# Tuning an antibody Fv against ribosomal protein bL17

The Fv covered a patch of strands and flanking helices on bL17, a protein of the bacterial large ribosomal subunit. That surface mixes exposed hydrophobic side chains with charges of both signs.

Target sequence: MRHRNSGRRFDMDSTQRKAMFRNLVTSLVLHGSIRTTEERAKELRKVADRLVTIGKSAPSIEGLEGEALAKAKALRVNAIRRARQVLMDGEAVNVLFREVAPRLQTRAGGYTRVIKAGLRPGDSARMAVIQLVEAVEG

Starting Fv: VH: QVQLVQSGAEVKKPGASVKVSCKASGYYSKKGMIHWVRQAPGQRPEWMGWIILHNGETKYSQKFQDRVNLTRDTSASTVFMELINLRFEDTAIYYCIRGVYHSPWGQGTLVTVSS VL: EIVLTQSPLSLPVTLGQPASISCRSSQDLVDDDGDNWLNWFQQRPGQSPRRLIYKASNRSSGVPDRFSGSGSGTDFTLRISRVEAEDIGVYYCMQHVELSLTFGQGTRLEIK

Every structure and binding effect described here was computed rather than measured. Numbering is sequential along each chain and follows no antibody scheme.

## Trial 1: heavy-chain K31V+R98F

K31V+R98F weakened predicted affinity and was dropped. In CDR-H1, valine still lay against target H31 but lost lysine's salt bridge to target E99. In CDR-H3, phenylalanine replaced arginine's salt bridge to target E134 with simple packing. Light-chain L99 also lost its backbone hydrogen bond to target K116. Any of these losses may have contributed.

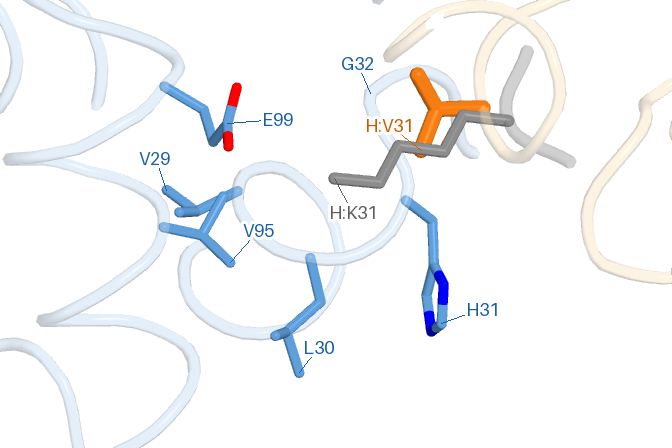
Heavy-chain K31V near target H31 and E99, with the old side chain gray, the new one orange and target residues blue. The close-ups each come from a single predicted structure, whose polar contacts are dashed; the discussion ignores those that don't recur across predictions.

## Trial 2: heavy-chain V100I

V100I was modelled as affinity-preserving and was not kept. The CDR-H3 valine rested against target Q131. Isoleucine, one carbon larger, also reached target R113, to little effect.

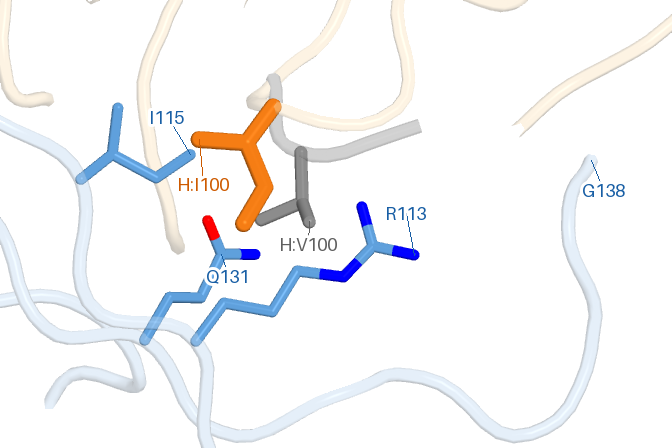
Heavy-chain V100I with target R113, I115 and Q131.

## Trial 3: light-chain L99W

I'd call L99W a big loser for predicted binding. The CDR-L3 leucine had nestled against target I115 and V129 while its backbone hydrogen-bonded to that of target K116. Tryptophan gave no reliable bound structure, probably because its rigid rings did not fit so close to the strand. Leucine stayed.

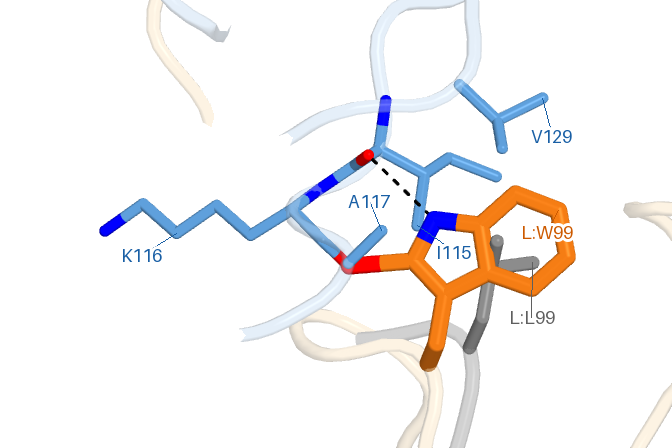
Light-chain L99W with target I115, K116 and V129.

## Trial 4: heavy-chain G32A

G32A sharply weakened predicted affinity and was discarded. This CDR-H1 glycine had shared a backbone hydrogen bond with target H31, and with alanine the Fv could not be placed with confidence. The loop may have lacked room for a methyl group, or needed backbone angles that favor glycine.

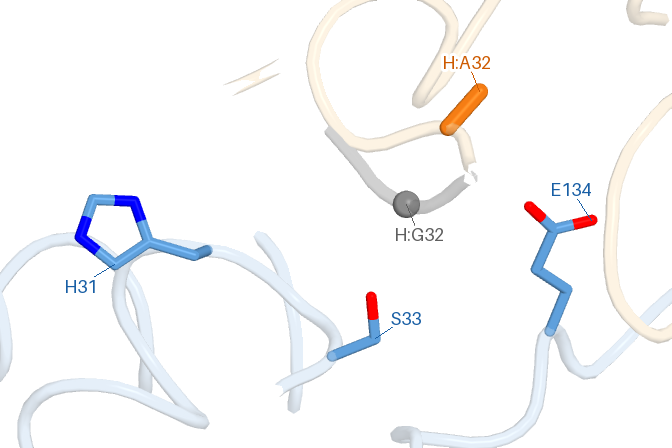
Heavy-chain G32A with target H31 and S33.

## Trial 5: heavy-chain E57Y+G99L

E57Y+G99L was modelled as affinity-enhancing and became the working design. In CDR-H2, tyrosine exchanged glutamate's salt bridge to target R35 for a hydrogen bond and kept the packing. Position 99 in CDR-H3 made no consistent target contact before or after, though neighboring heavy-chain R98 lost its salt bridge to target E134. An aromatic ring is a good partner for arginine's flat charged group, but neither change was tested alone.

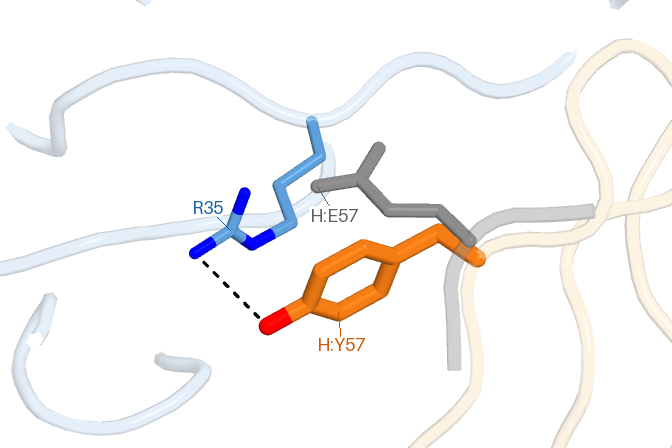
Heavy-chain E57Y with target R35.

## Trial 6: heavy-chain G32T+H102R

I'd count G32T+H102R as a large predicted loss, and it was dropped. Glycine had bonded to the backbone of target H31, while the CDR-H3 histidine only grazed target E137. No dependable complex emerged. Given the alanine result, I suspect threonine crowded position 32, although arginine may have contributed.

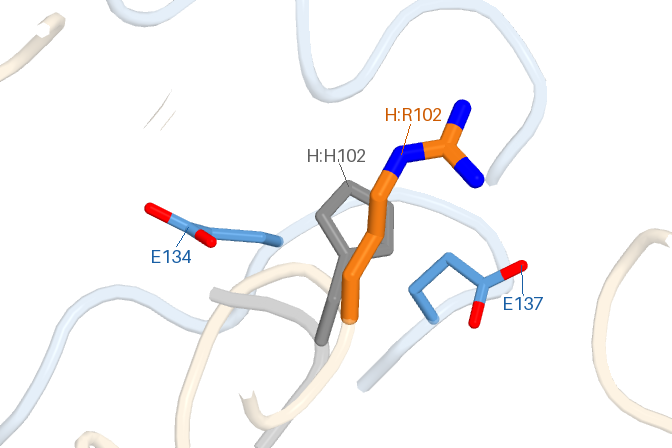
Heavy-chain H102R with target E134 and E137.

## Trial 7: heavy-chain Y28N+Y101F

Y28N+Y101F left predicted affinity about as it was and was not adopted. In CDR-H1, asparagine gave up tyrosine's packing and hydrogen bond with target R103. In CDR-H3, phenylalanine settled against target E134 and E137, where tyrosine had only brushed the former. A loss and a gain may have cancelled, or both may have been minor.

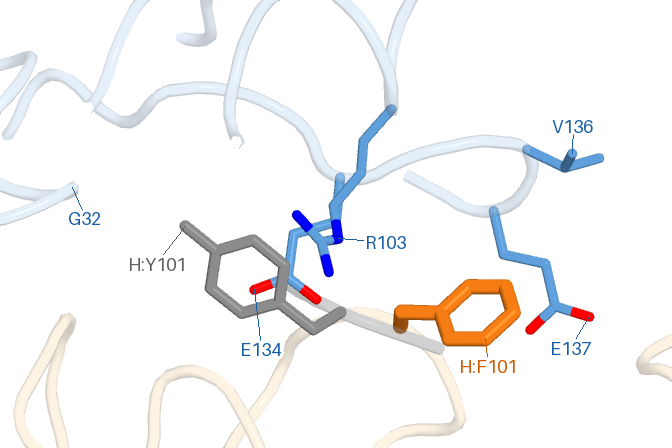
Heavy-chain Y101F with target E134, V136 and E137.

## Trial 8: heavy-chain Y57K + light-chain S60Y

Y57K+S60Y was modelled as strongly affinity-lowering and was rejected. Heavy-chain Y57 had held target R35, whereas light-chain S60 in CDR-L2 hardly reached target E137. The variant had no trustworthy binding position. Lysine beside arginine could mean charge repulsion, but the added light-chain bulk could also have been responsible.

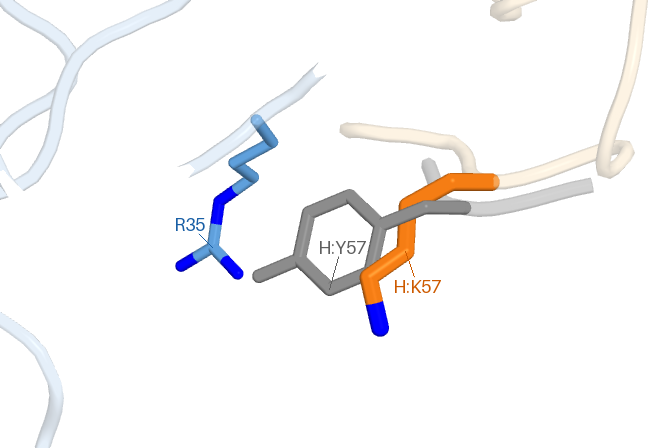
Heavy-chain Y57K with target R35.

## Trial 9: heavy-chain M33V

I'd call M33V a winner for predicted binding, and it joined the working design. Its own contacts don't explain why: in CDR-H1, methionine skimmed target S33, V129 and Q131, and valine just the last two.

The shorter side chain may have let its neighbors settle. Heavy-chain W50 and I52 gained packing against target A117 and R35, respectively, and heavy-chain H102 hydrogen-bonded to the backbone of target G138. Meanwhile, light-chain R51 lost its salt bridge to target E137. Heavy-chain G32 lost its hydrogen bond too, suggesting that glycine mattered more for size or shape.

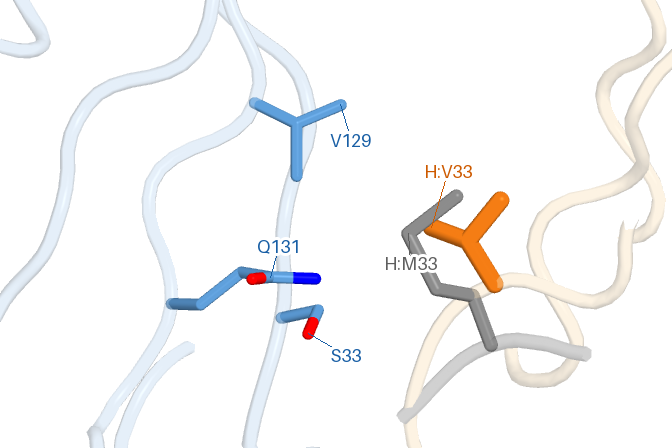
Heavy-chain M33V with target S33, V129 and Q131.

## Trial 10: heavy-chain K59G+Y101R + light-chain D31W

K59G+Y101R+D31W greatly weakened predicted affinity and was dropped. Heavy-chain Y101 had leaned on target E134. Heavy-chain K59 in CDR-H2 had made only glancing contact with target A117 through L119, as had light-chain D31 in CDR-L1 with target R113. With three changes and no credible complex, the cause remained unclear.

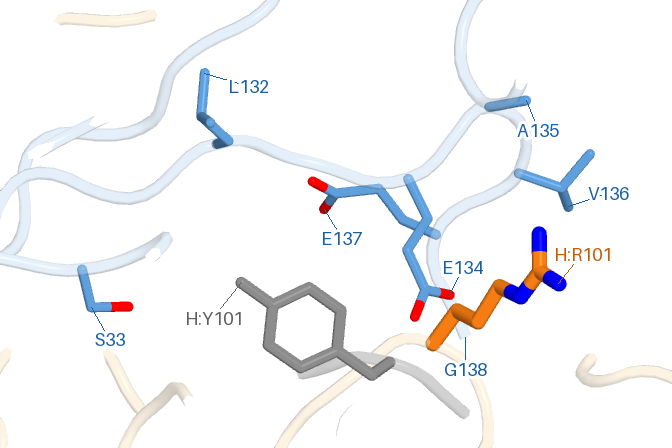
Heavy-chain Y101R laid onto the earlier design's pose, near target E134 and E137.

## Trial 11: heavy-chain I52L+H54Y+H102K

I52L+H54Y+H102K was computed to enhance affinity, and all three changes were carried forward. In CDR-H2, leucine kept isoleucine's contact with target R35. Tyrosine lost histidine's hydrogen bond to the backbone of target S33 but spread its packing from target H31 onto S33 and I34.

In CDR-H3, lysine rested only on target E137, giving up histidine's broader contacts and hydrogen bonds along the target's tail. Light-chain R51 regained its salt bridge, and light-chain H96 and E98 picked up target I115 and K116, respectively. Wider aromatic coverage and a better-seated light chain are plausible reasons, though no single change can take the credit.

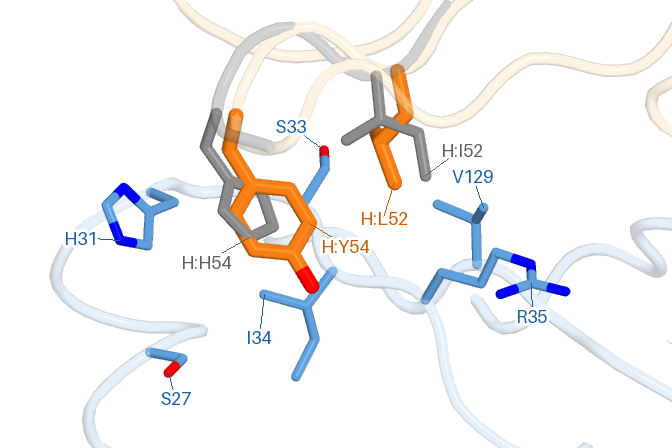
Heavy-chain I52L+H54Y with target H31, S33, I34 and R35.

## Trial 12: heavy-chain V100I+Y101F

I'd call V100I+Y101F neutral for predicted binding, and the working design stood. Both CDR-H3 positions went from marginal contact to real packing, isoleucine against target Q131 and phenylalanine against target E134. Light-chain H96 came away from target I115, possibly offsetting that.

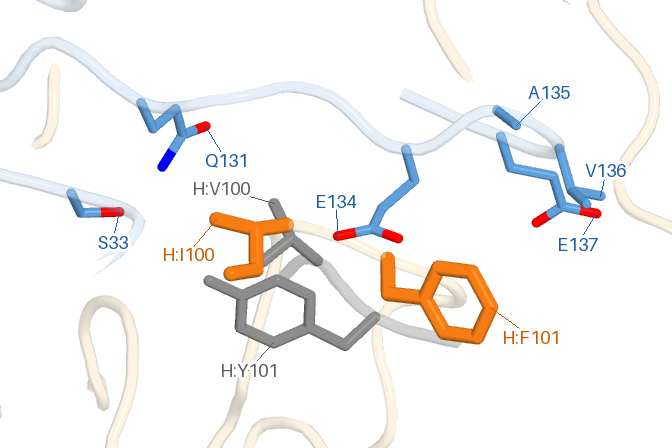
Heavy-chain V100I+Y101F with target Q131 and E134.

## Trial 13: heavy-chain Y101F

Y101F alone left expected affinity essentially unchanged and was not kept. Tyrosine had grazed target A135 and E137, while phenylalanine lay against target E134 and V136. Heavy-chain R98 also recovered its salt bridge. The hydroxyl appeared dispensable, but removing it brought no clear benefit.

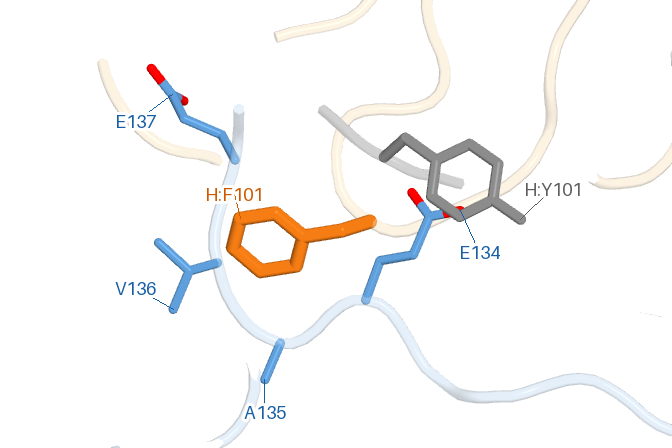
Heavy-chain Y101F near target E134 and V136, with the old binder laid onto the new pose.

## Trial 14: heavy-chain V100I

V100I again came out as affinity-preserving in the prediction and was left out. Isoleucine firmed up valine's faint contact with target Q131, and heavy-chain Y28 and Y101 gained hydrogen bonds to the target. Such bonds often just replace ones to water, which may explain the flat result.

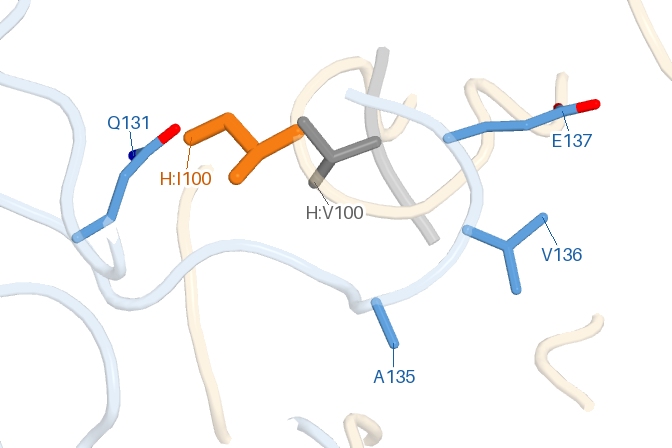
Heavy-chain V100I with target Q131 and A135.

## Trial 15: heavy-chain L52F

I'd rate L52F a major loss for predicted binding, so leucine stayed. Leucine had touched target R35, and phenylalanine added target S33, I34 and V129. However, heavy-chain W50 lost target A117, heavy-chain Y54 lost target S33, and light-chain H96 lost target I115. The ring probably acted as a wedge, making contacts at the expense of the wider fit.

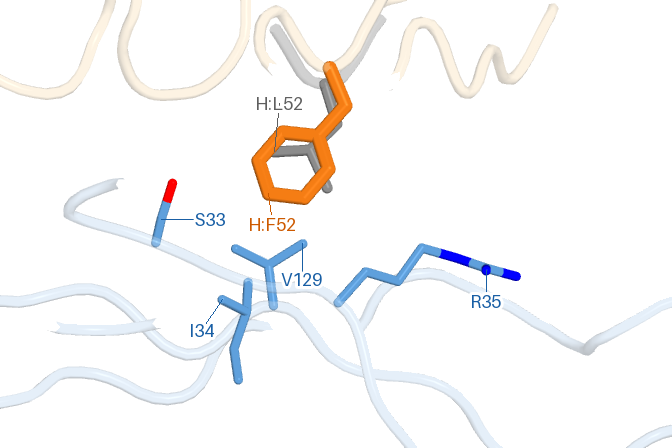
Heavy-chain L52F with target S33, I34, R35 and V129.

## Trial 16: heavy-chain L53V

L53V left predicted affinity roughly level and was not adopted. Neither side chain at this CDR-H2 position engaged the target consistently, and the packing shifts elsewhere went both ways.

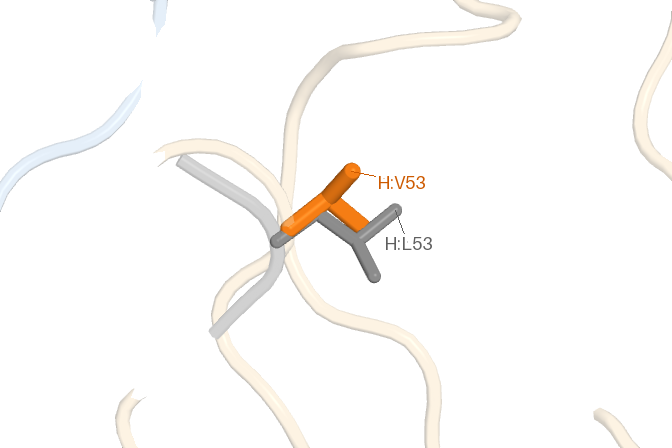
Heavy-chain L53V, with no target residue close enough to draw.

## The resulting design and the target's preferences

The best design came from trial 11 and carried heavy-chain M33V+I52L+H54Y+E57Y+G99L+H102K with the original light chain. It was predicted to bind far better than the starting Fv, with a confidently modelled interface.

Final Fv: VH: QVQLVQSGAEVKKPGASVKVSCKASGYYSKKGVIHWVRQAPGQRPEWMGWILLYNGYTKYSQKFQDRVNLTRDTSASTVFMELINLRFEDTAIYYCIRLVYKSPWGQGTLVTVSS VL: EIVLTQSPLSLPVTLGQPASISCRSSQDLVDDDGDNWLNWFQQRPGQSPRRLIYKASNRSSGVPDRFSGSGSGTDFTLRISRVEAEDIGVYYCMQHVELSLTFGQGTRLEIK

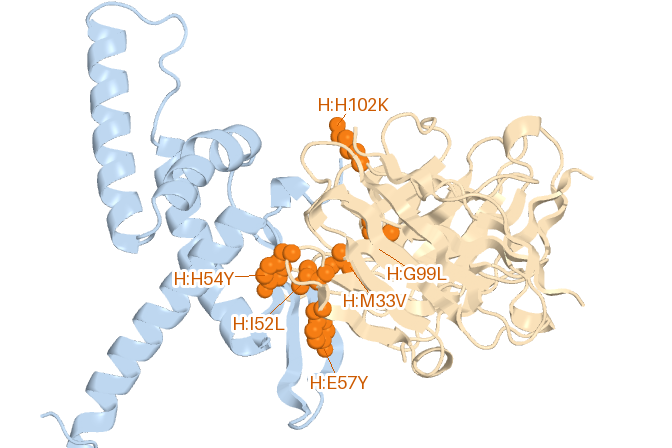
The final complex, with the target pale blue, the Fv pale orange and side chains that differ from the start as orange spheres.

On the heavy chain, the predictions favored tyrosines at 54 and 57 and leucine at 52, covering target H31 and S33 through R35, though these arrived in combined changes. They also favored small residues nearby: glycine at 32 and valine at 33.

On the light chain, the favored design kept L99 against target I115, A117 and V129, with W37 and H96 at target R113. Light-chain D32, D33 and R51 supplied opposite charges to target K42, R45 and E137, respectively, although those positions were never varied.

The predictions argued against large aromatics at heavy-chain 52 or light-chain 99, against enlarging heavy-chain G32 and, less certainly, against lysine facing target R35. Extra packing at heavy-chain 100 and 101 made little difference. Overall, they favored side chains sized to let both chains sit against the target together.